Engineer: The target is a DUF3795 domain-containing protein from the Terrabacteria group.

Target sequence: MRVPEHIDSSLLAPCGVNCFACYKHLAAKKPCCGCLAGDEGKPGHCRTCFIKECCEGKGIARCFECAEFPCPESKRMERNYKKYGVSPVGNLVRARAVGLDAFMREERERWSCTSCGRGAVSQHRGVCSECGHAVGSR

Starting minibinder: SMSPQQQRQLPYFLRLLERVRRDRIRDFMSRRHQRLYRRFEFYVRRAARTGRARDVARAIELFMLLPRAIHRASKASARARAQ

Co-folded model of the target and the binder:
Amino acid sequence: MRVPEHIDSSLLAPCGVNCFACYKHLAAKKPCCGCLAGDEGKPGHCRTCFIKECCEGKGIARCFECAEFPCPESKRMERNYKKYGVSPVGNLVRARAVGLDAFMREERERWSCTSCGRGAVSQHRGVCSECGHAVGSR
Amino acid sequence: SMSPQQQRQLPYFLRLLERVRRDRIRDFMSRRHQRLYRRFEFYVRRAARTGRARDVARAIELFMLLPRAIHRASKASARARAQ
């Protein structure tokens, strides 16, 4: 998948994971549309993700809209993403502080491949979606 | 009467009721959570019939006691189907 000029802010998941940088979203076949979209392309665990369903039941898009943020579930997700060099809680704090559009511009820069300039580096695999160049976390 | 947020929440609750029924998720809940779930279901269906904000609000209050239990039961149901 090529990096668009503007990354849709709906790709910032309820938990703060950036779905644009997800290997399932960057997949060539049947890409995942993001946690806030329909279930097309979603892995099974994402379809029933606790945080996604909690936000849906509360009628909010993202955990930073919840008075309990960051709750134990947010902190668990934070721990799970540490190995990728990604802070879902940090993403939500930043997005709230600068606004979604500005945050997604920062994320576009962060995850754009510096080797080919066309693709995005997967946060989970560190591999460019276009040229296959392997990089470390950013 | 219903806020925009409640208007989004009610359809989600109705879809949740259908998934719980289809996948027999209640069979994987404790007796306590089964009782809470029946009360939740009552208010969701009442809200759908009446359109009243207070019925949605009561469903939301009960939902807040259930999301972890529903999540665990959903995973257990999925494992049982996959064997």

Analyst: All structures and binding outcomes here are computed predictions, not experimental measurements.

Engineer: Tighter or looser binding after the binder mutations F63I and R68E?

Analyst: Looser, by prediction, so the starting design remains the current lead. In the binder's third helix, F63 rests on target G57, and R68 forms a salt bridge with target E73. The variant cannot be placed reliably. Losing the ring or bringing like charges together could hurt, but the effects cannot be separated.

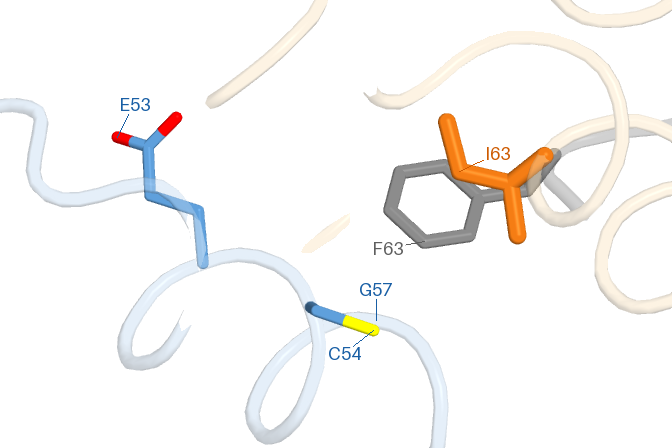
F63I overlaid on the earlier pose near target E53, C54 and G57, with the old side chain gray, the new one orange and target residues blue. In every panel, a dashed line is a polar contact in that particular model; the discussion ignores those that don't recur across predictions.

Engineer: What is the expected binding outcome of Y12F?

Analyst: Much improved binding is predicted, and this becomes the current lead. In the first helix, Y12 lies against target E56 and G57, while F12 also reaches E53. Binder R19 gains contact with target T48, although the hydrogen bonds to the target's K58 backbone and the salt bridge to its E73 disappear. Without a hydroxyl to accommodate, the ring may sit more snugly.

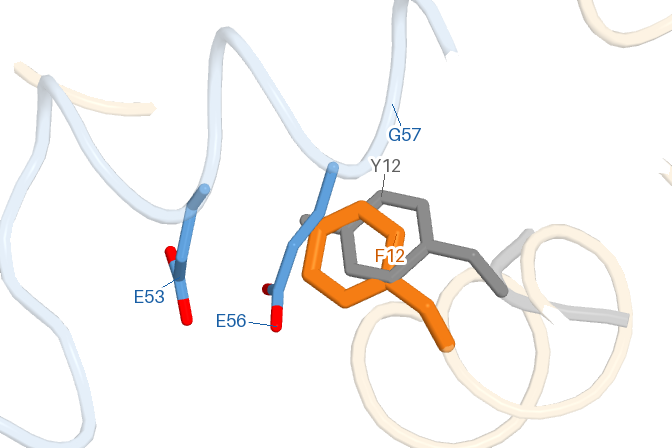
Y12F beside target E53, E56 and G57.

Engineer: Is the F12W variant worth pursuing for binding?

Analyst: No, it is predicted to bind far worse. W12 touches the same residues and adds a hydrogen bond to target E56. Other polar links form too, but binder Q9, R19 and F63 lose their packing against target G59, T48 and C54, respectively. The larger ring may disturb the surrounding fit.

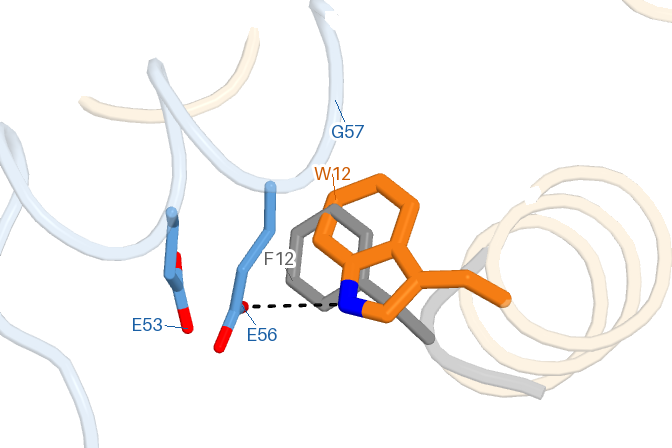
F12W with target E53, E56 and G57.

Engineer: Does R19Q tighten or loosen binding?

Analyst: It loosens it in the model. R19, in the first helix, leans on target T48 and forms a salt bridge with target E53. The shorter, neutral glutamine finds no lasting contact, suggesting that reach and charge matter.

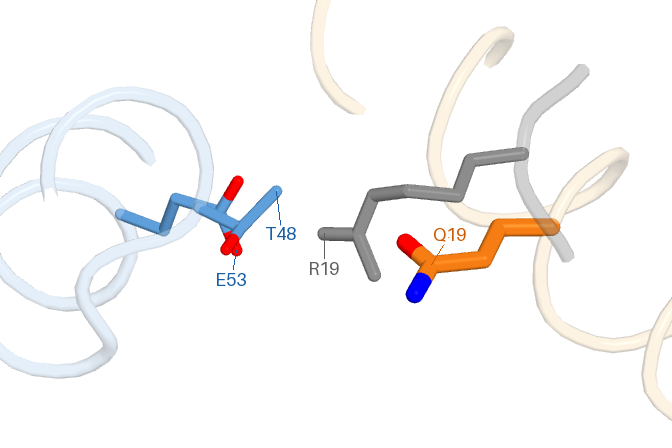
R19Q near target T48 and E53.

Engineer: What should we expect from Q5E?

Analyst: Predicted binding is essentially unchanged, so Q5 stays. Near the start of the first helix, it rests on target G59 and hydrogen-bonds to its backbone. Glutamate only grazes that residue, so these contacts seem to contribute little.

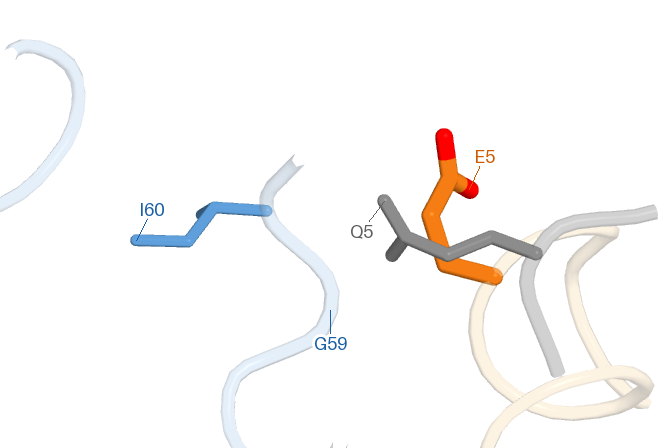
Q5E near target G59 and I60.

Engineer: Is R19E with F63Y worth pursuing?

Analyst: No, predicted binding is far worse. E19 loses the contacts with target T48 and E53, and E53 may repel it. Y63 stays on target G57 but trades C54 for K58, while binder Q9 stops packing against target G59. The charge reversal is a plausible cause, though tyrosine's share is unknown.

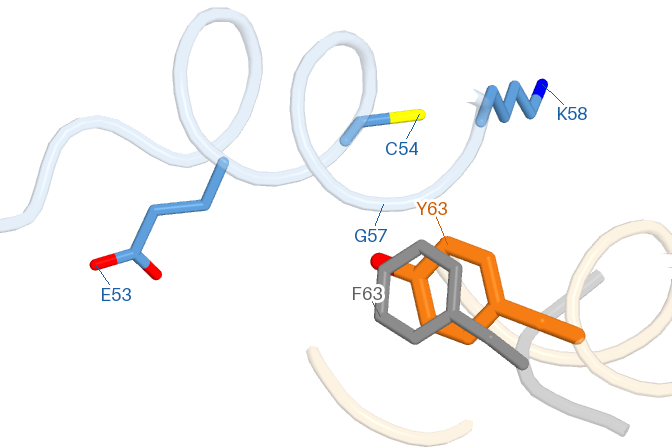
F63Y among target E53, C54, G57 and K58.

Engineer: Tighter or looser after P67L?

Analyst: Much looser, the model predicts. P67, in the third helix, nestles against target F50 and C54. The leucine variant has no dependable placement, so its contacts cannot explain the drop.

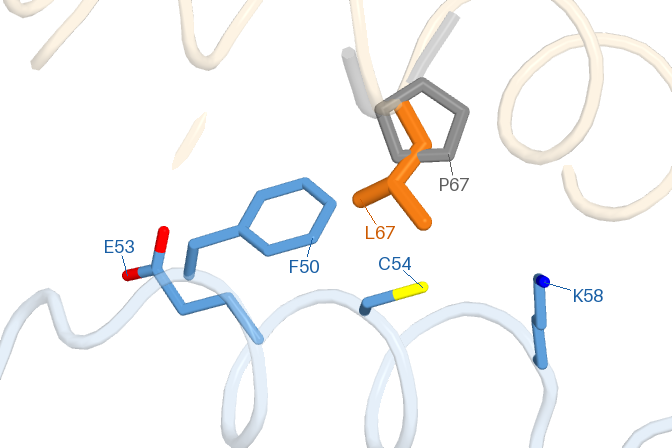
P67L overlaid on the earlier pose near target F50, E53, C54 and K58.

Engineer: What is the expected outcome of F12K with F13Y?

Analyst: Greatly diminished binding is expected. Where F12 covers target E53, E56 and G57, lysine merely brushes E56. Y13 keeps F13's contact with target G57 and adds a hydrogen bond to its backbone, but packing on target T48 and G59 is lost elsewhere. Removing the ring at position 12 may be the main cost, although neither mutation is isolated.

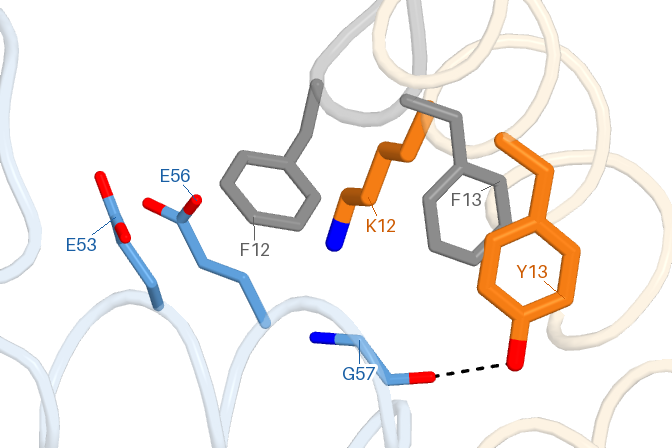
F12K and F13Y beside target E53, E56 and G57.

Engineer: Is R19Y worth taking forward?

Analyst: No, it is expected to bind far worse. The model cannot settle on a bound arrangement. Tyrosine cannot reproduce arginine's salt bridge to target E53, and its rigid ring may fit poorly beside target T48.

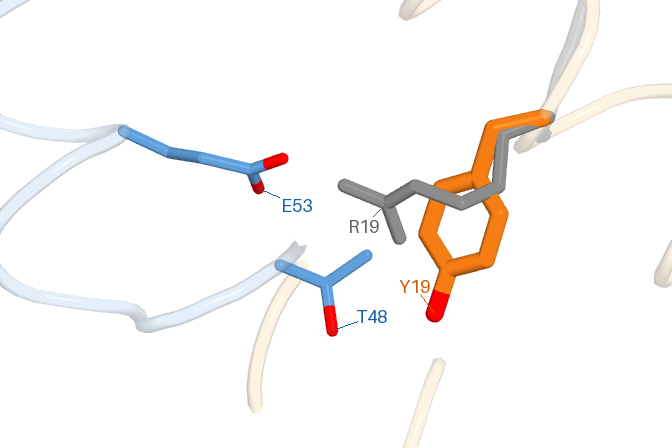
R19Y overlaid on the earlier pose near target T48 and E53.

Engineer: Tighter or looser binding after I60F in the binder?

Analyst: Tighter, by prediction, and it joins Y12F in the current lead. This third-helix isoleucine hardly reaches target G57, whereas phenylalanine lies against both G57 and K58. Glycine leaves the backbone exposed, which probably suits a flat ring. Nearby contacts rearrange too: binder R8 gains a hydrogen bond to the target's G59 backbone, and binder F63 leaves target C54.

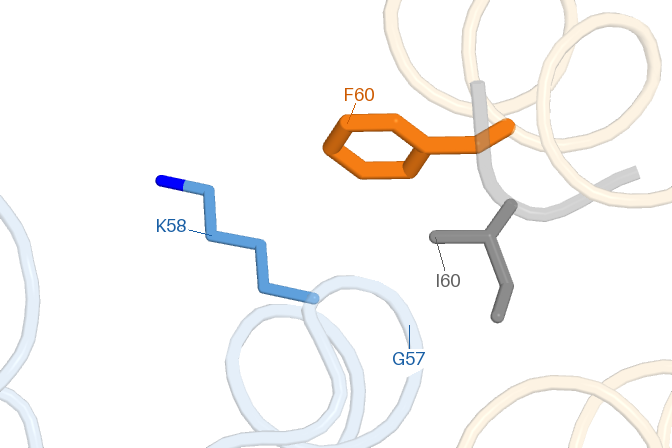
Binder I60F beside target G57 and K58.

Engineer: What is the expected outcome of F63W with S74T?

Analyst: Improved binding is predicted, and both enter the current lead. W63 keeps the contact with target G57 and extends to C54. Farther along the third helix, T74 meets target T48, where serine has no stable contact. Binder Q9 and R68 also gain packing on target G59 and E73, respectively. Broader coverage may explain the gain, but neither mutation can take sole credit.

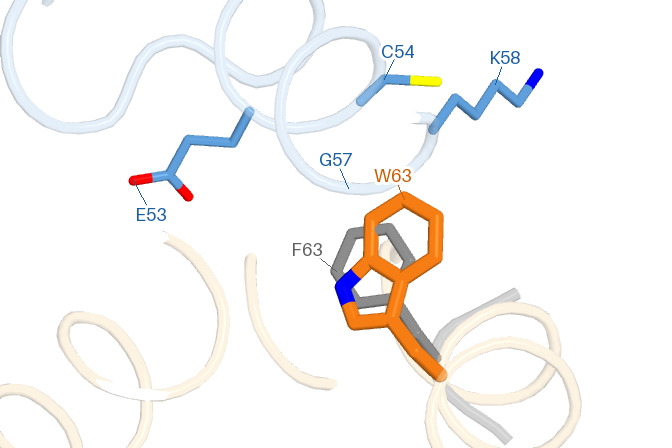
F63W among target E53, C54, G57 and K58.

Engineer: Is the R68H variant worth pursuing?

Analyst: Not for binding, which is predicted to be about the same, so R68 stays. Histidine keeps the contact with target F50 and replaces the salt bridge to target E73 with a hydrogen bond. A full positive charge seems unnecessary here.

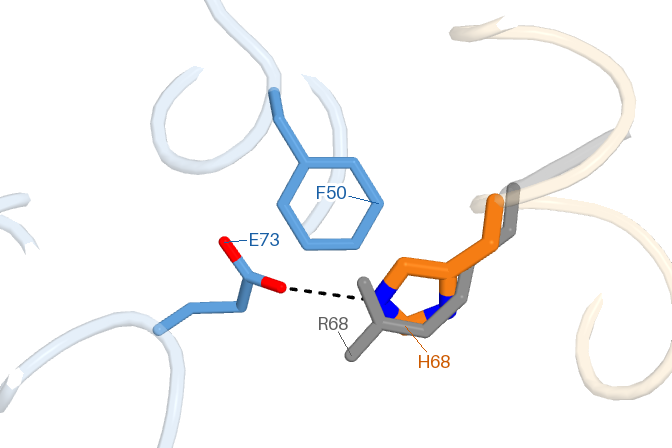
R68H with target F50 and E73.

Engineer: Tighter or looser with P67L, this time on the current lead?

Analyst: Neither, really, according to the model, and P67 is kept. Proline here touches only target F50, while leucine also reaches C54. The mutation that is so costly without F60, W63 and T74 is tolerated with them, perhaps because they steady the interface.

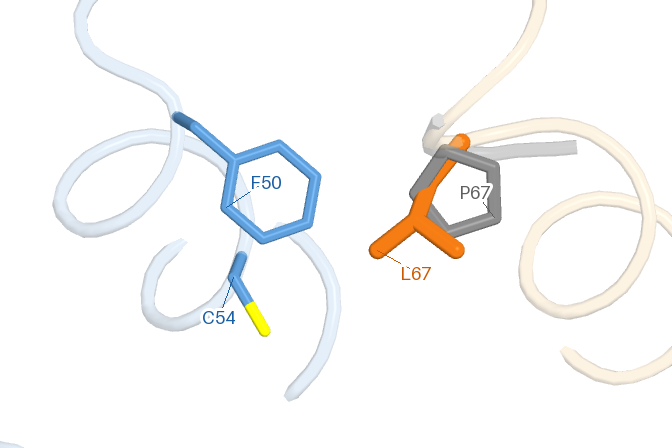
P67L beside target F50 and C54.

Engineer: What is expected from R19Q in this background?

Analyst: Diminished binding is predicted again. Glutamine gives up the contact with target T48 and the salt bridge to target E53. The added packing elsewhere apparently does not make this arginine dispensable.

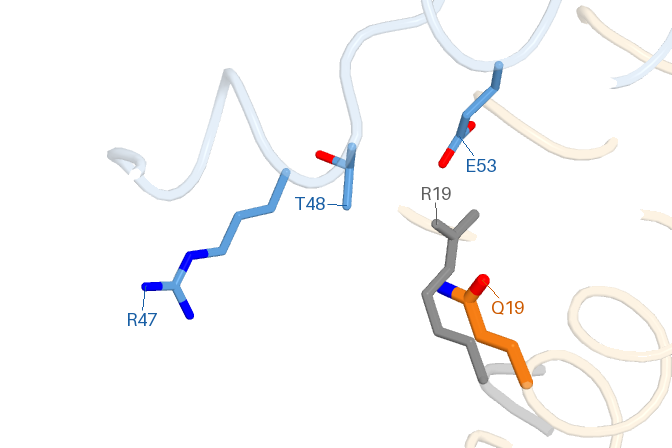
R19Q near target R47, T48 and E53.

Engineer: Is Q5R worth adopting?

Analyst: Not for binding, as the prediction hardly moves. Arginine stays on target G59 and reaches target I60, but drops the hydrogen bond to the target's K58 backbone. Binder Q9 gains packing on target G57. These changes may cancel out or simply matter little.

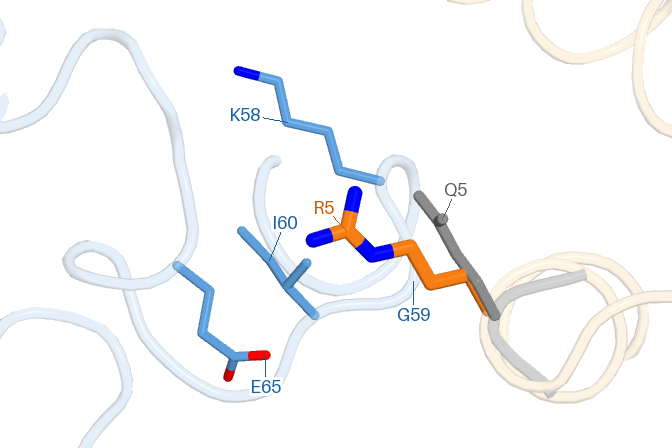
Q5R near target K58, G59, I60 and E65.

Engineer: Tighter or looser after Q5N with W63K?

Analyst: Far looser, by prediction. N5 still touches target G59 but loses the bond to the target's K58 backbone. K63 holds no steady contact where tryptophan covers target C54 and G57. The binder shifts, and its Q9, M64 and R68 lose packing. Given the tolerance at position 5, losing the ring is the likelier cause, though that is an inference.

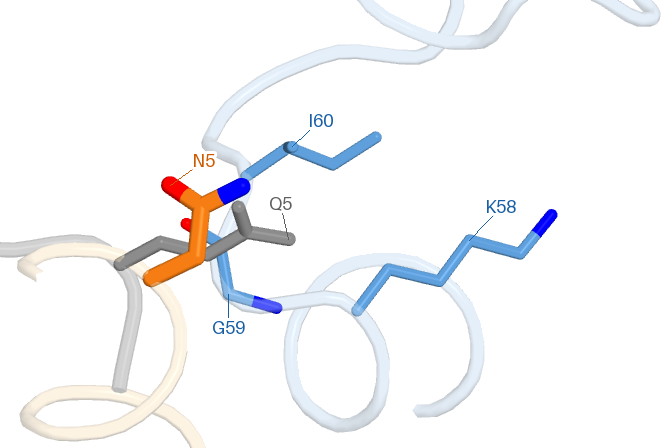
Q5N near target K58, G59 and I60.

Engineer: Which design comes out best overall?

Analyst: The one carrying Y12F, I60F, F63W and S74T. It is predicted to bind far better than the start, with a confidently modelled interface.

Final sequence: SMSPQQQRQLPFFLRLLERVRRDRIRDFMSRRHQRLYRRFEFYVRRAARTGRARDVARAFELWMLLPRAIHRATKASARARAQ

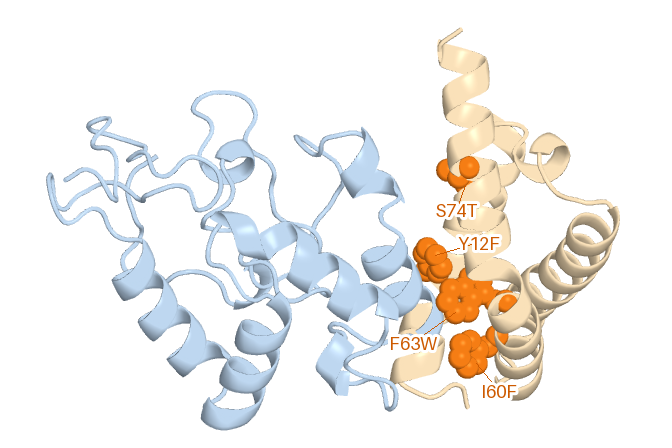
The final complex, with the target pale blue, the binder pale orange and side chains that differ from the start as orange spheres.

Engineer: What does this target want from a binder?

Analyst: The predictions favor aromatic rings around target G57 and its helical neighbors, supplied by binder F12, F13, F60 and W63. Fit matters at position 12, where phenylalanine does far better than tyrosine or tryptophan. They also favor arginine at binder position 19, spanning target T48 and E53. Binder T74 touches T48 too, though its benefit is seen only together with W63.

Around that core, binder Q5, R8 and Q9 hydrogen-bond to the target backbone from G57 to G59, and binder R15 pairs with target E56. Binder M64 rests on target K58, while binder P67, R68 and H71 cover target F50. Position 5 accepts either charge, and position 68 accepts histidine.

The predictions argue against replacing binder R19 or assuming that leucine at 67 suits every background. Lysine at 12 or 63, isoleucine at 63 and glutamate at 68 also look unfavorable, though that evidence comes only from paired mutations.